Designing a nanobody against an HTH merR-type protein

The target is an HTH merR-type domain-containing protein from the Parcubacteria group.

Target sequence: MNDRFITIKQAAALLDVTPLTLRNWDKKGLLAAYRHPVNNYRLYRHADIENLLLQIKQPNRLVAQEPPPVQRLQVNFEDGG

Starting nanobody, numbered sequentially rather than by an antibody scheme: QVQLVESGGGLVQAGGSLRLSCAASGSIVSIQIVGWYRQAPGKQRELVAAIFPRGYINYADSVKGRFTISRDNAKNTVYLQMNSLKPGDTAVYYCNLLPLRDSGGDGYWGQGTQVTVSS

Computed backbone of the complex, before any changes:
């Protein structure tokens, strides 16, 4: 199943936060970003953004946990991005 | 390591007001989403209000116009001002931070603070 990845600007808009906030959350391990394989810019999995929004509204729901390490995406620029 | 402590609950007549406090042990209320939640007996815990790092606020429809969430960064505290209280607001109220890190298992939720609204 292919994941859709979005930029830090797009992720910040969806969450109503600033890109600086998202960088801080990534650094603290609160919402880990992926890195674009060419330019090393932060990318966010759209599903992770949606899961956070769901968790805010439904805090007792179990959420699939992700490994927190920094991950680099495969070289495939057609992933929903 | 941050701890959150809820306080300010009590028994109040319908139409009354209470102010809840969510005090953090560290300077993180300005950099995470802080949410107030409530759980009535036999019901699932539900969102009441959330305040975002930019200061944007999301209220549950059932409390809009009656409840106000606010943040005092100098005191590391988030407040919930509850006005025009109704018996249906009776619940244990909890605060929490989002996004949650994996280490928040059983420590996700404190004891909360009981709000009881008599008719």
């Amino acid at each position: 199943m292919n994941d859709r990845f979005i930029t830090i600007k797009q992720a910040a808009a969806l969450l109503d936060v600033t890109p600086l906030t998202l960088r801080n959350w990534d650094k603290k391990g609160l919402l880990a970003a992926y890195r674009h394989p060419v330019n090393n810019y932060r990318l966010y999995r759209h599903a992770d953004i949606e899961n956070l929004l769901l968790q805010i509204k439904q805090p007792n729901r179990l959420v699939a946990q992700e490994p927190p390490p920094v991950q680099r995406l495969q070289v495939n620029f057609e992933d929903g991005g | 390591q941050v701890q959150l402590v809820e306080s300010g609950g009590g028994l109040v007549q319908a139409g009354g007001s209470l102010r809840l406090s969510c005090a953090a042990s560290g300077s993180i209320v300005s950099i995470q989403i802080v949410g107030w939640y409530r759980q009535a007996p036999g019901k699932q815990r539900e969102l009441v209000a959330a305040i975002f790092p930019r200061g944007y606020i999301n209220y549950a429809d059932s409390v809009k116009g009656r409840f106000t969430i606010s943040r005092d960064n100098a005191k590391n505290t988030v407040y919930l001002q509850m006005n025009s209280l109704k018996p249906g607001d009776t619940a244990v109220y909890y605060c929490n931070l989002l996004p949650l890190r994996d280490s928040g298992g059983d420590g996700y939720w404190g004891q909360g603070t009981q709000v009881t609204v008599s008719s």

All structures and binding outcomes here are computed; none comes from a measurement.

The first round makes I31F/L98F/P99I in the nanobody. In CDR1, I31 grazes target T21 and W25; in CDR3, L98 rests against target Q55 and I56, and P99 against W25, L30 and L52. Are these substitutions likely to harm binding? Yes, they are predicted to be very harmful, so the starting design remains the reference, the best design so far. The variant has no reliable placement on the target. Larger side chains may crowd the interface, but no single one can be blamed.

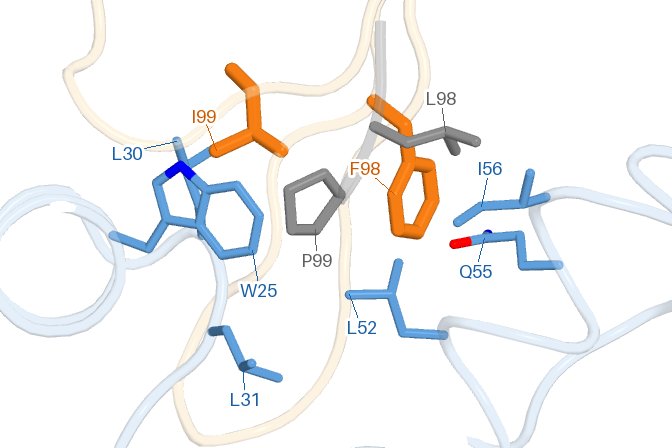
L98F/P99I laid onto the earlier pose near target W25, L30, L52 and I56, with old side chains gray, new ones orange and target residues blue. In every panel, a dashed line is a polar contact in that particular model; the description keeps to bonds found in a majority of the models.

Does I31V/P53K leave binding unchanged? It shortens binder I31, beside target T21 and W25, and replaces the CDR2 proline that lies against target V17. No, predicted binding drops sharply, and the reference stays. No dependable complex emerges. Lysine may fit poorly against a nonpolar valine, and losing proline may loosen the loop.

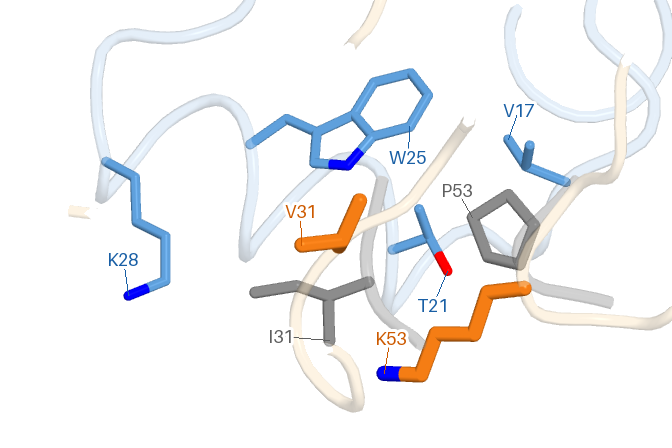
I31V/P53K laid onto the earlier pose, with target V17, T21, W25 and K28.

I31L/D102N changes binder I31 again, along with D102 in CDR3, which brushes target Q65. True or false: this variant binds less tightly than the reference? False; it is predicted to bind more tightly and becomes the reference. The L31 backbone hydrogen-bonds to target W25, while N102 only skims target A64, Q65 and E66, and binder L100 loses its packing against target Q55. Leucine branches farther from the backbone than isoleucine, which may make room for the new bond, though D102N could also contribute.

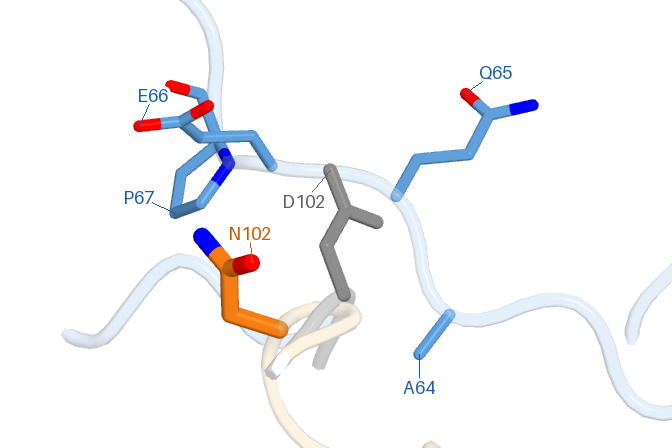
D102N beside target A64, Q65, E66 and P67.

G55R/N58D/L98F alters two CDR2 residues, G55, with no stable contact, and N58, which grazes target K57, plus L98, against target Q55 and I56. Is this variant a stronger or weaker binder than the reference? Stronger, by prediction, and all three substitutions carry forward. The R55 backbone hydrogen-bonds to target D16, D58 forms a salt bridge with target K57, and F98 keeps leucine's partners, although binder L47 and F52 come off target I56. Charge pairing and a broader nonpolar side chain plausibly help. L98F was also in the first round, so it is evidently tolerable in different company.

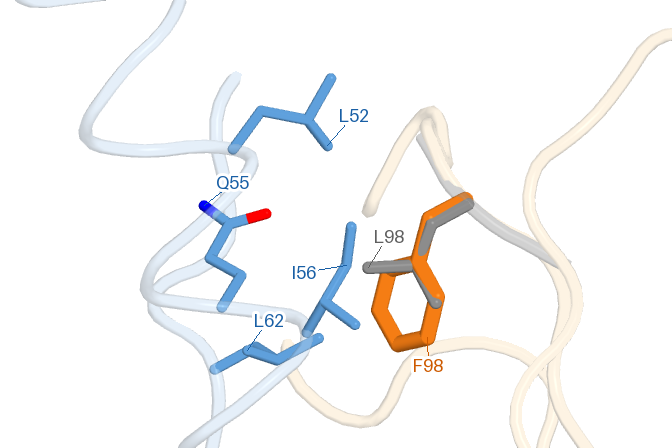
L98F among target L52, Q55, I56 and L62.

P53N/R54K replaces binder P53, against target V17, and R54, which lies along target D16 and V17 and hydrogen-bonds to D16 through its backbone. Is the variant likely to gain or lose affinity? It is predicted to lose a great deal, and is dropped. Its position on the target is uncertain. Since lysine preserves the charge, losing proline's rigidity is a plausible cause, though arginine's shape may matter too.

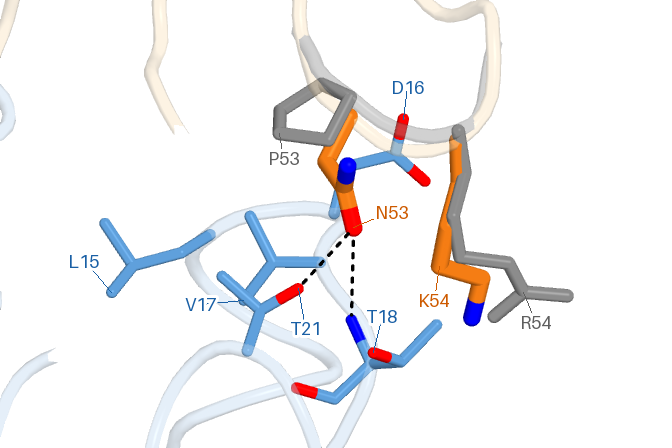
P53N/R54K near target L15, D16, V17 and T18.

P53K/R101S/G105V removes the proline beside target V17 and changes two CDR3 residues: R101, hydrogen-bonded to the backbone of target K28, and G105, which brushes target L62. Is this likely to harm binding? Yes, the predicted harm is severe, and the reference stands. No trustworthy pose shows why, but P53K has now appeared in two large losses, and serine is probably too short to replace arginine's bond.

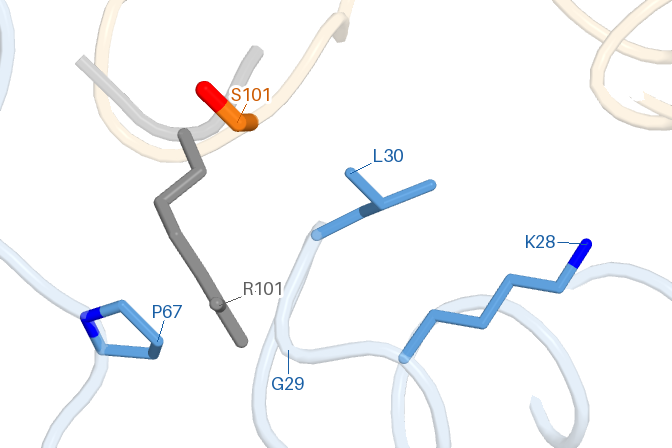
R101S near target K28, G29, L30 and P67.

L31R/F52S changes binder L31, whose backbone bonds to target W25, and F52 in CDR2, which covers target L15, D16 and L53. Does it leave binding unchanged? No, modelled binding goes down, and neither substitution is kept. R31 retains the backbone bond. Target D16 gains hydrogen bonds from S52 and a salt bridge from binder R54, but loses bonds from the R54 and R55 backbones. The new polar contacts apparently do not repay those losses and the missing aromatic cover on the target's leucines.

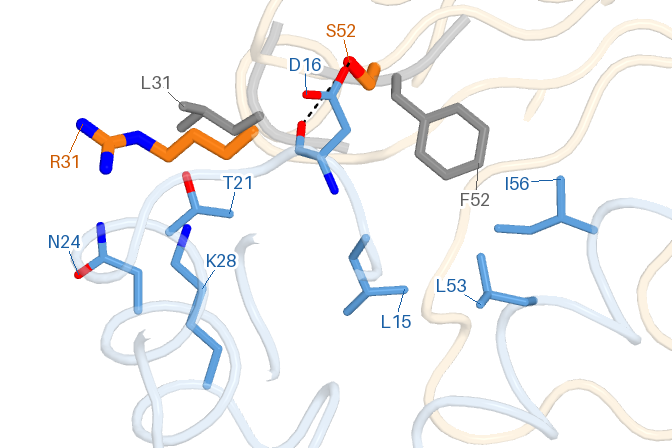
L31R/F52S with target L15, D16, T21, N24 and L53.

R54S/R55D/Y56W rewrites a CDR2 stretch in which each residue hydrogen-bonds to target D16 through its backbone. True or false: the variant binds less tightly than the reference? True, it is predicted to bind far less tightly and is set aside. S54 still bonds to D16, but D55 has no lasting contact, W56 merely leans on D16, and binder F52 leaves target D16 and L53. Removing two arginines and adding an acid probably suits this acidic spot poorly.

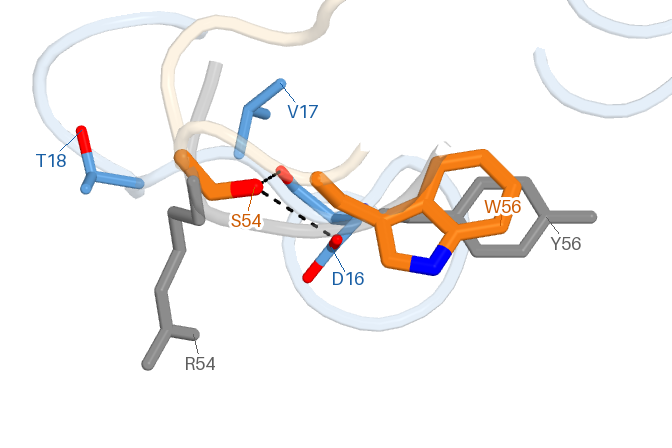
R54S and Y56W beside target D16, V17 and T18.

P99L/L100F changes binder P99, nestled among target W25, L30 and L52, and L100, which only skims L30. Is the variant stronger or weaker than the reference? Much weaker, in the prediction, so the reference holds. L99 makes no stable contact, while F100 takes over W25 and L52. Proline may shape CDR3 to fit this hydrophobic patch in a way that extra bulk cannot.

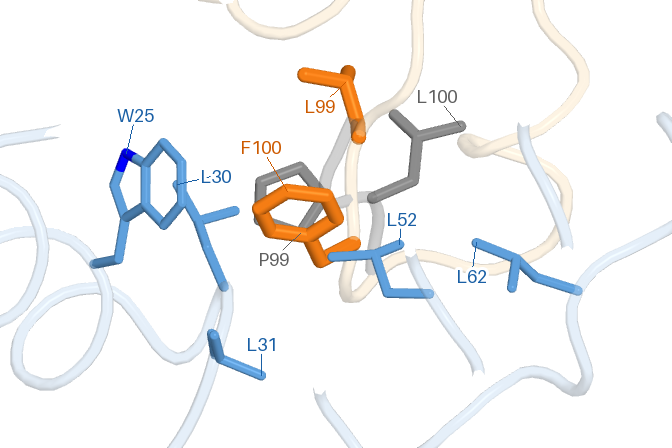
P99L/L100F near target W25, L30 and L52.

P53H/R55N/G104V replaces binder P53, against target V17; R55, backbone-bonded to target D16; and G104, a CDR3 residue with no stable contact. Is affinity likely to rise or fall? It is expected to fall steeply, and the variant is dropped. H53 still meets V17 and V104 stays free, but N55 only grazes D16, while binder R54 loses a backbone bond to D16 and F52 its packing there. The hold of CDR2 on that aspartate seems to loosen.

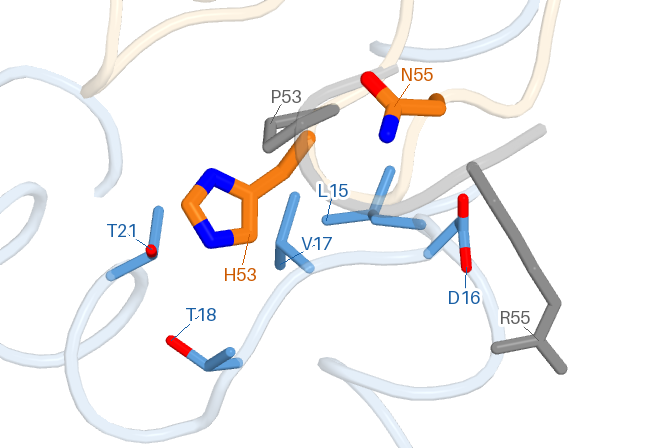
P53H and R55N near target L15, D16, V17 and T18.

Q32L/P53D changes Q32 in CDR1, lightly touching target W25 and L30, and the proline against target V17. Is it likely to harm binding? Yes, great harm is predicted, and the reference is unchanged. The complex cannot be modelled with confidence. Aspartate would put a negative charge beside nonpolar V17 and acidic D16 of the target, a likely mismatch.

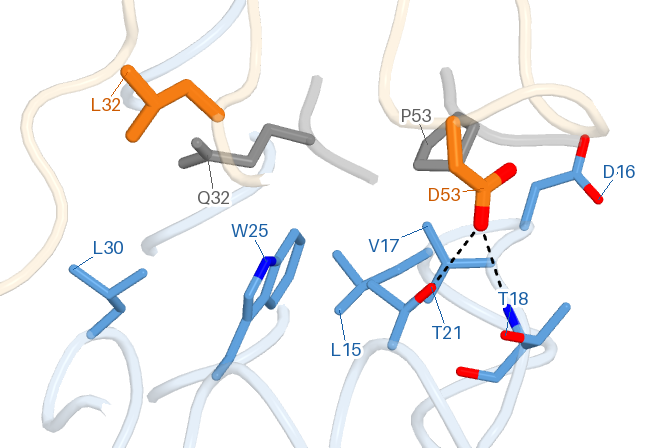
Q32L/P53D with target D16, V17, W25 and L30.

L31D/S103R changes binder L31, backbone-bonded to target W25, and S103 in CDR3, which brushes target A64. Does binding stay the same? No, predicted binding goes up, and this becomes the reference. D31 keeps the same bond and R103 only grazes target V63, so the contacts do not explain the gain.

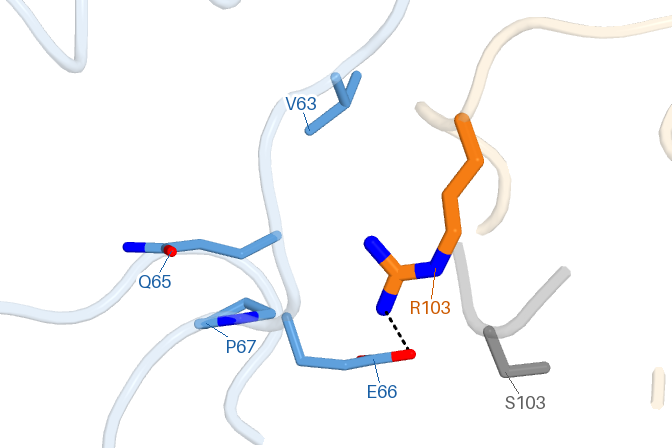
S103R near target V63, Q65, E66 and P67, with the old binder laid onto the new pose.

F98L/G104A restores leucine where binder F98 now presses on target L52 and I56, and adds a methyl group to G104, which skims target V63. True or false: this variant binds less tightly than the reference? True, predicted binding is weaker, and it is not kept. L98 touches target L52, Q55 and I56, binder L47 and F52 regain I56, and A104 has no stable partner. These contacts offer no clear cause. The result fits a preference for phenylalanine at 98, though losing glycine's flexibility could also matter.

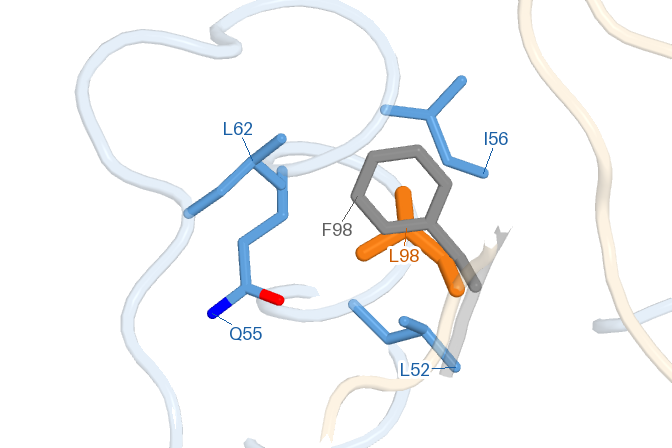
F98L among target L52, Q55, I56 and L62.

D31I/Q32N replaces binder D31, backbone-bonded to target W25, and shortens Q32, which grazes target W25 and L30. Is the variant a stronger or weaker binder than the reference? It is computed to be far weaker and is discarded. The backbone bond disappears, I31 just brushes target T21 and W25 as it did at the start, and N32 skims W25. Leucine, arginine and aspartate all allow that bond, suggesting that branching next to the backbone hinders it.

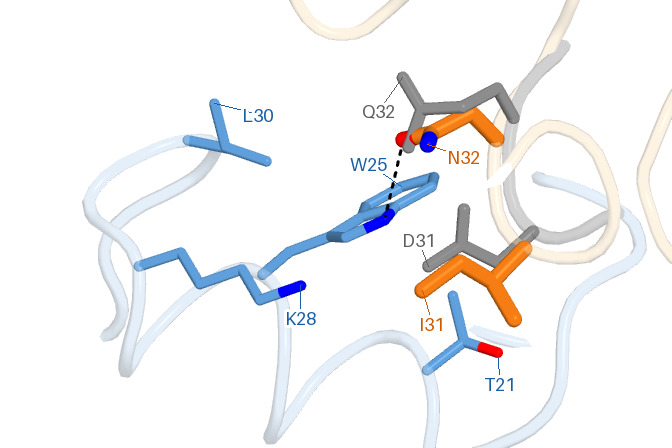
D31I/Q32N near target T21, W25, K28 and L30.

I33P/P53G changes I33 in CDR1, resting on target I56, and binder P53, resting on target V17. Is it likely to gain or lose affinity? A large loss is predicted, leaving the reference in place. No convincing bound arrangement is found. Proline could distort the backbone at 33, while glycine could make CDR2 too flexible.

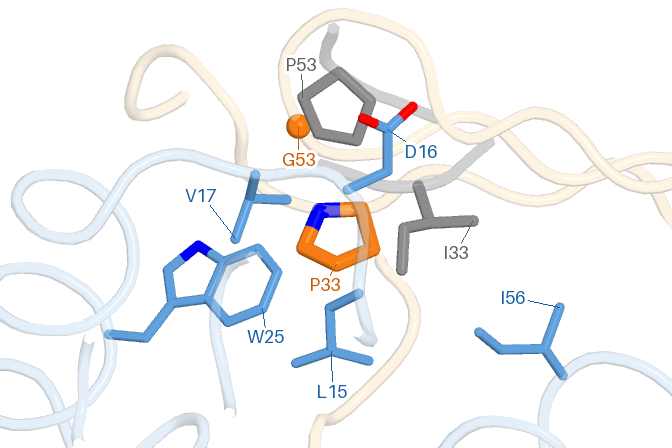
I33P/P53G with target L15, V17, W25 and I56.

P53S/P99E replaces the binder prolines that meet target V17 and the target patch of W25, L30 and L52. Is this likely to harm binding? Yes, the predicted loss is large, and neither substitution is kept. S53 stays on V17 and bonds backbone to backbone with target D16, but binder R54 comes off V17, and E99 leaves the patch for a salt bridge with target K28. That bridge is probably a poor exchange for nonpolar packing.

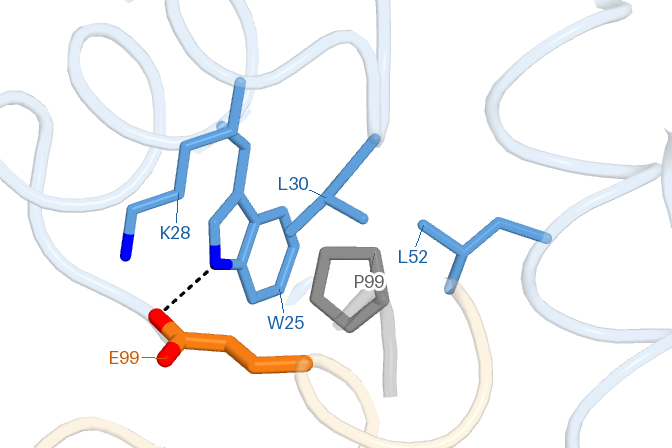
P99E near target W25, K28, L30 and L52.

The best design overall carries I31D/G55R/N58D/L98F/D102N/S103R. It has a confidently modelled interface and is predicted to bind far better than the start.

Final sequence: QVQLVESGGGLVQAGGSLRLSCAASGSIVSDQIVGWYRQAPGKQRELVAAIFPRRYIDYADSVKGRFTISRDNAKNTVYLQMNSLKPGDTAVYYCNLFPLRNRGGDGYWGQGTQVTVSS

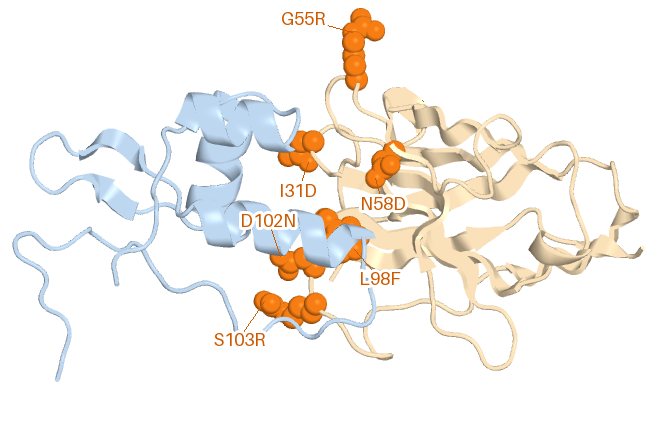
The whole final complex, with the target pale blue, the binder pale orange and side chains that differ from the start as orange spheres.

The predictions favor a binder whose CDR2 holds target D16 through the backbone of R54, R55 and Y56, with aromatic F52 over target L15 and L53, P53 against target V17, and an acid at 58 paired with target K57. In CDR3 they favor phenylalanine at 98, against target L52 and I56, and proline at 99, against target W25, L30 and L52. Binder position 31 appears to need a backbone that can bond to target W25, more than any particular charge. Binder I33 and the framework residues Y37, R45, L47 and W109 complete the interface along target I56, K57, P59 and N60, though the framework is never varied.

Because substitutions always come in groups, these individual preferences are inferences. The most consistent warning is against replacing binder P53, since every variant lacking it is predicted to be far worse. The predictions also disfavor replacing binder P99, shrinking F52 to a small polar residue, placing isoleucine or valine at 31, and adding negative charge beside target D16.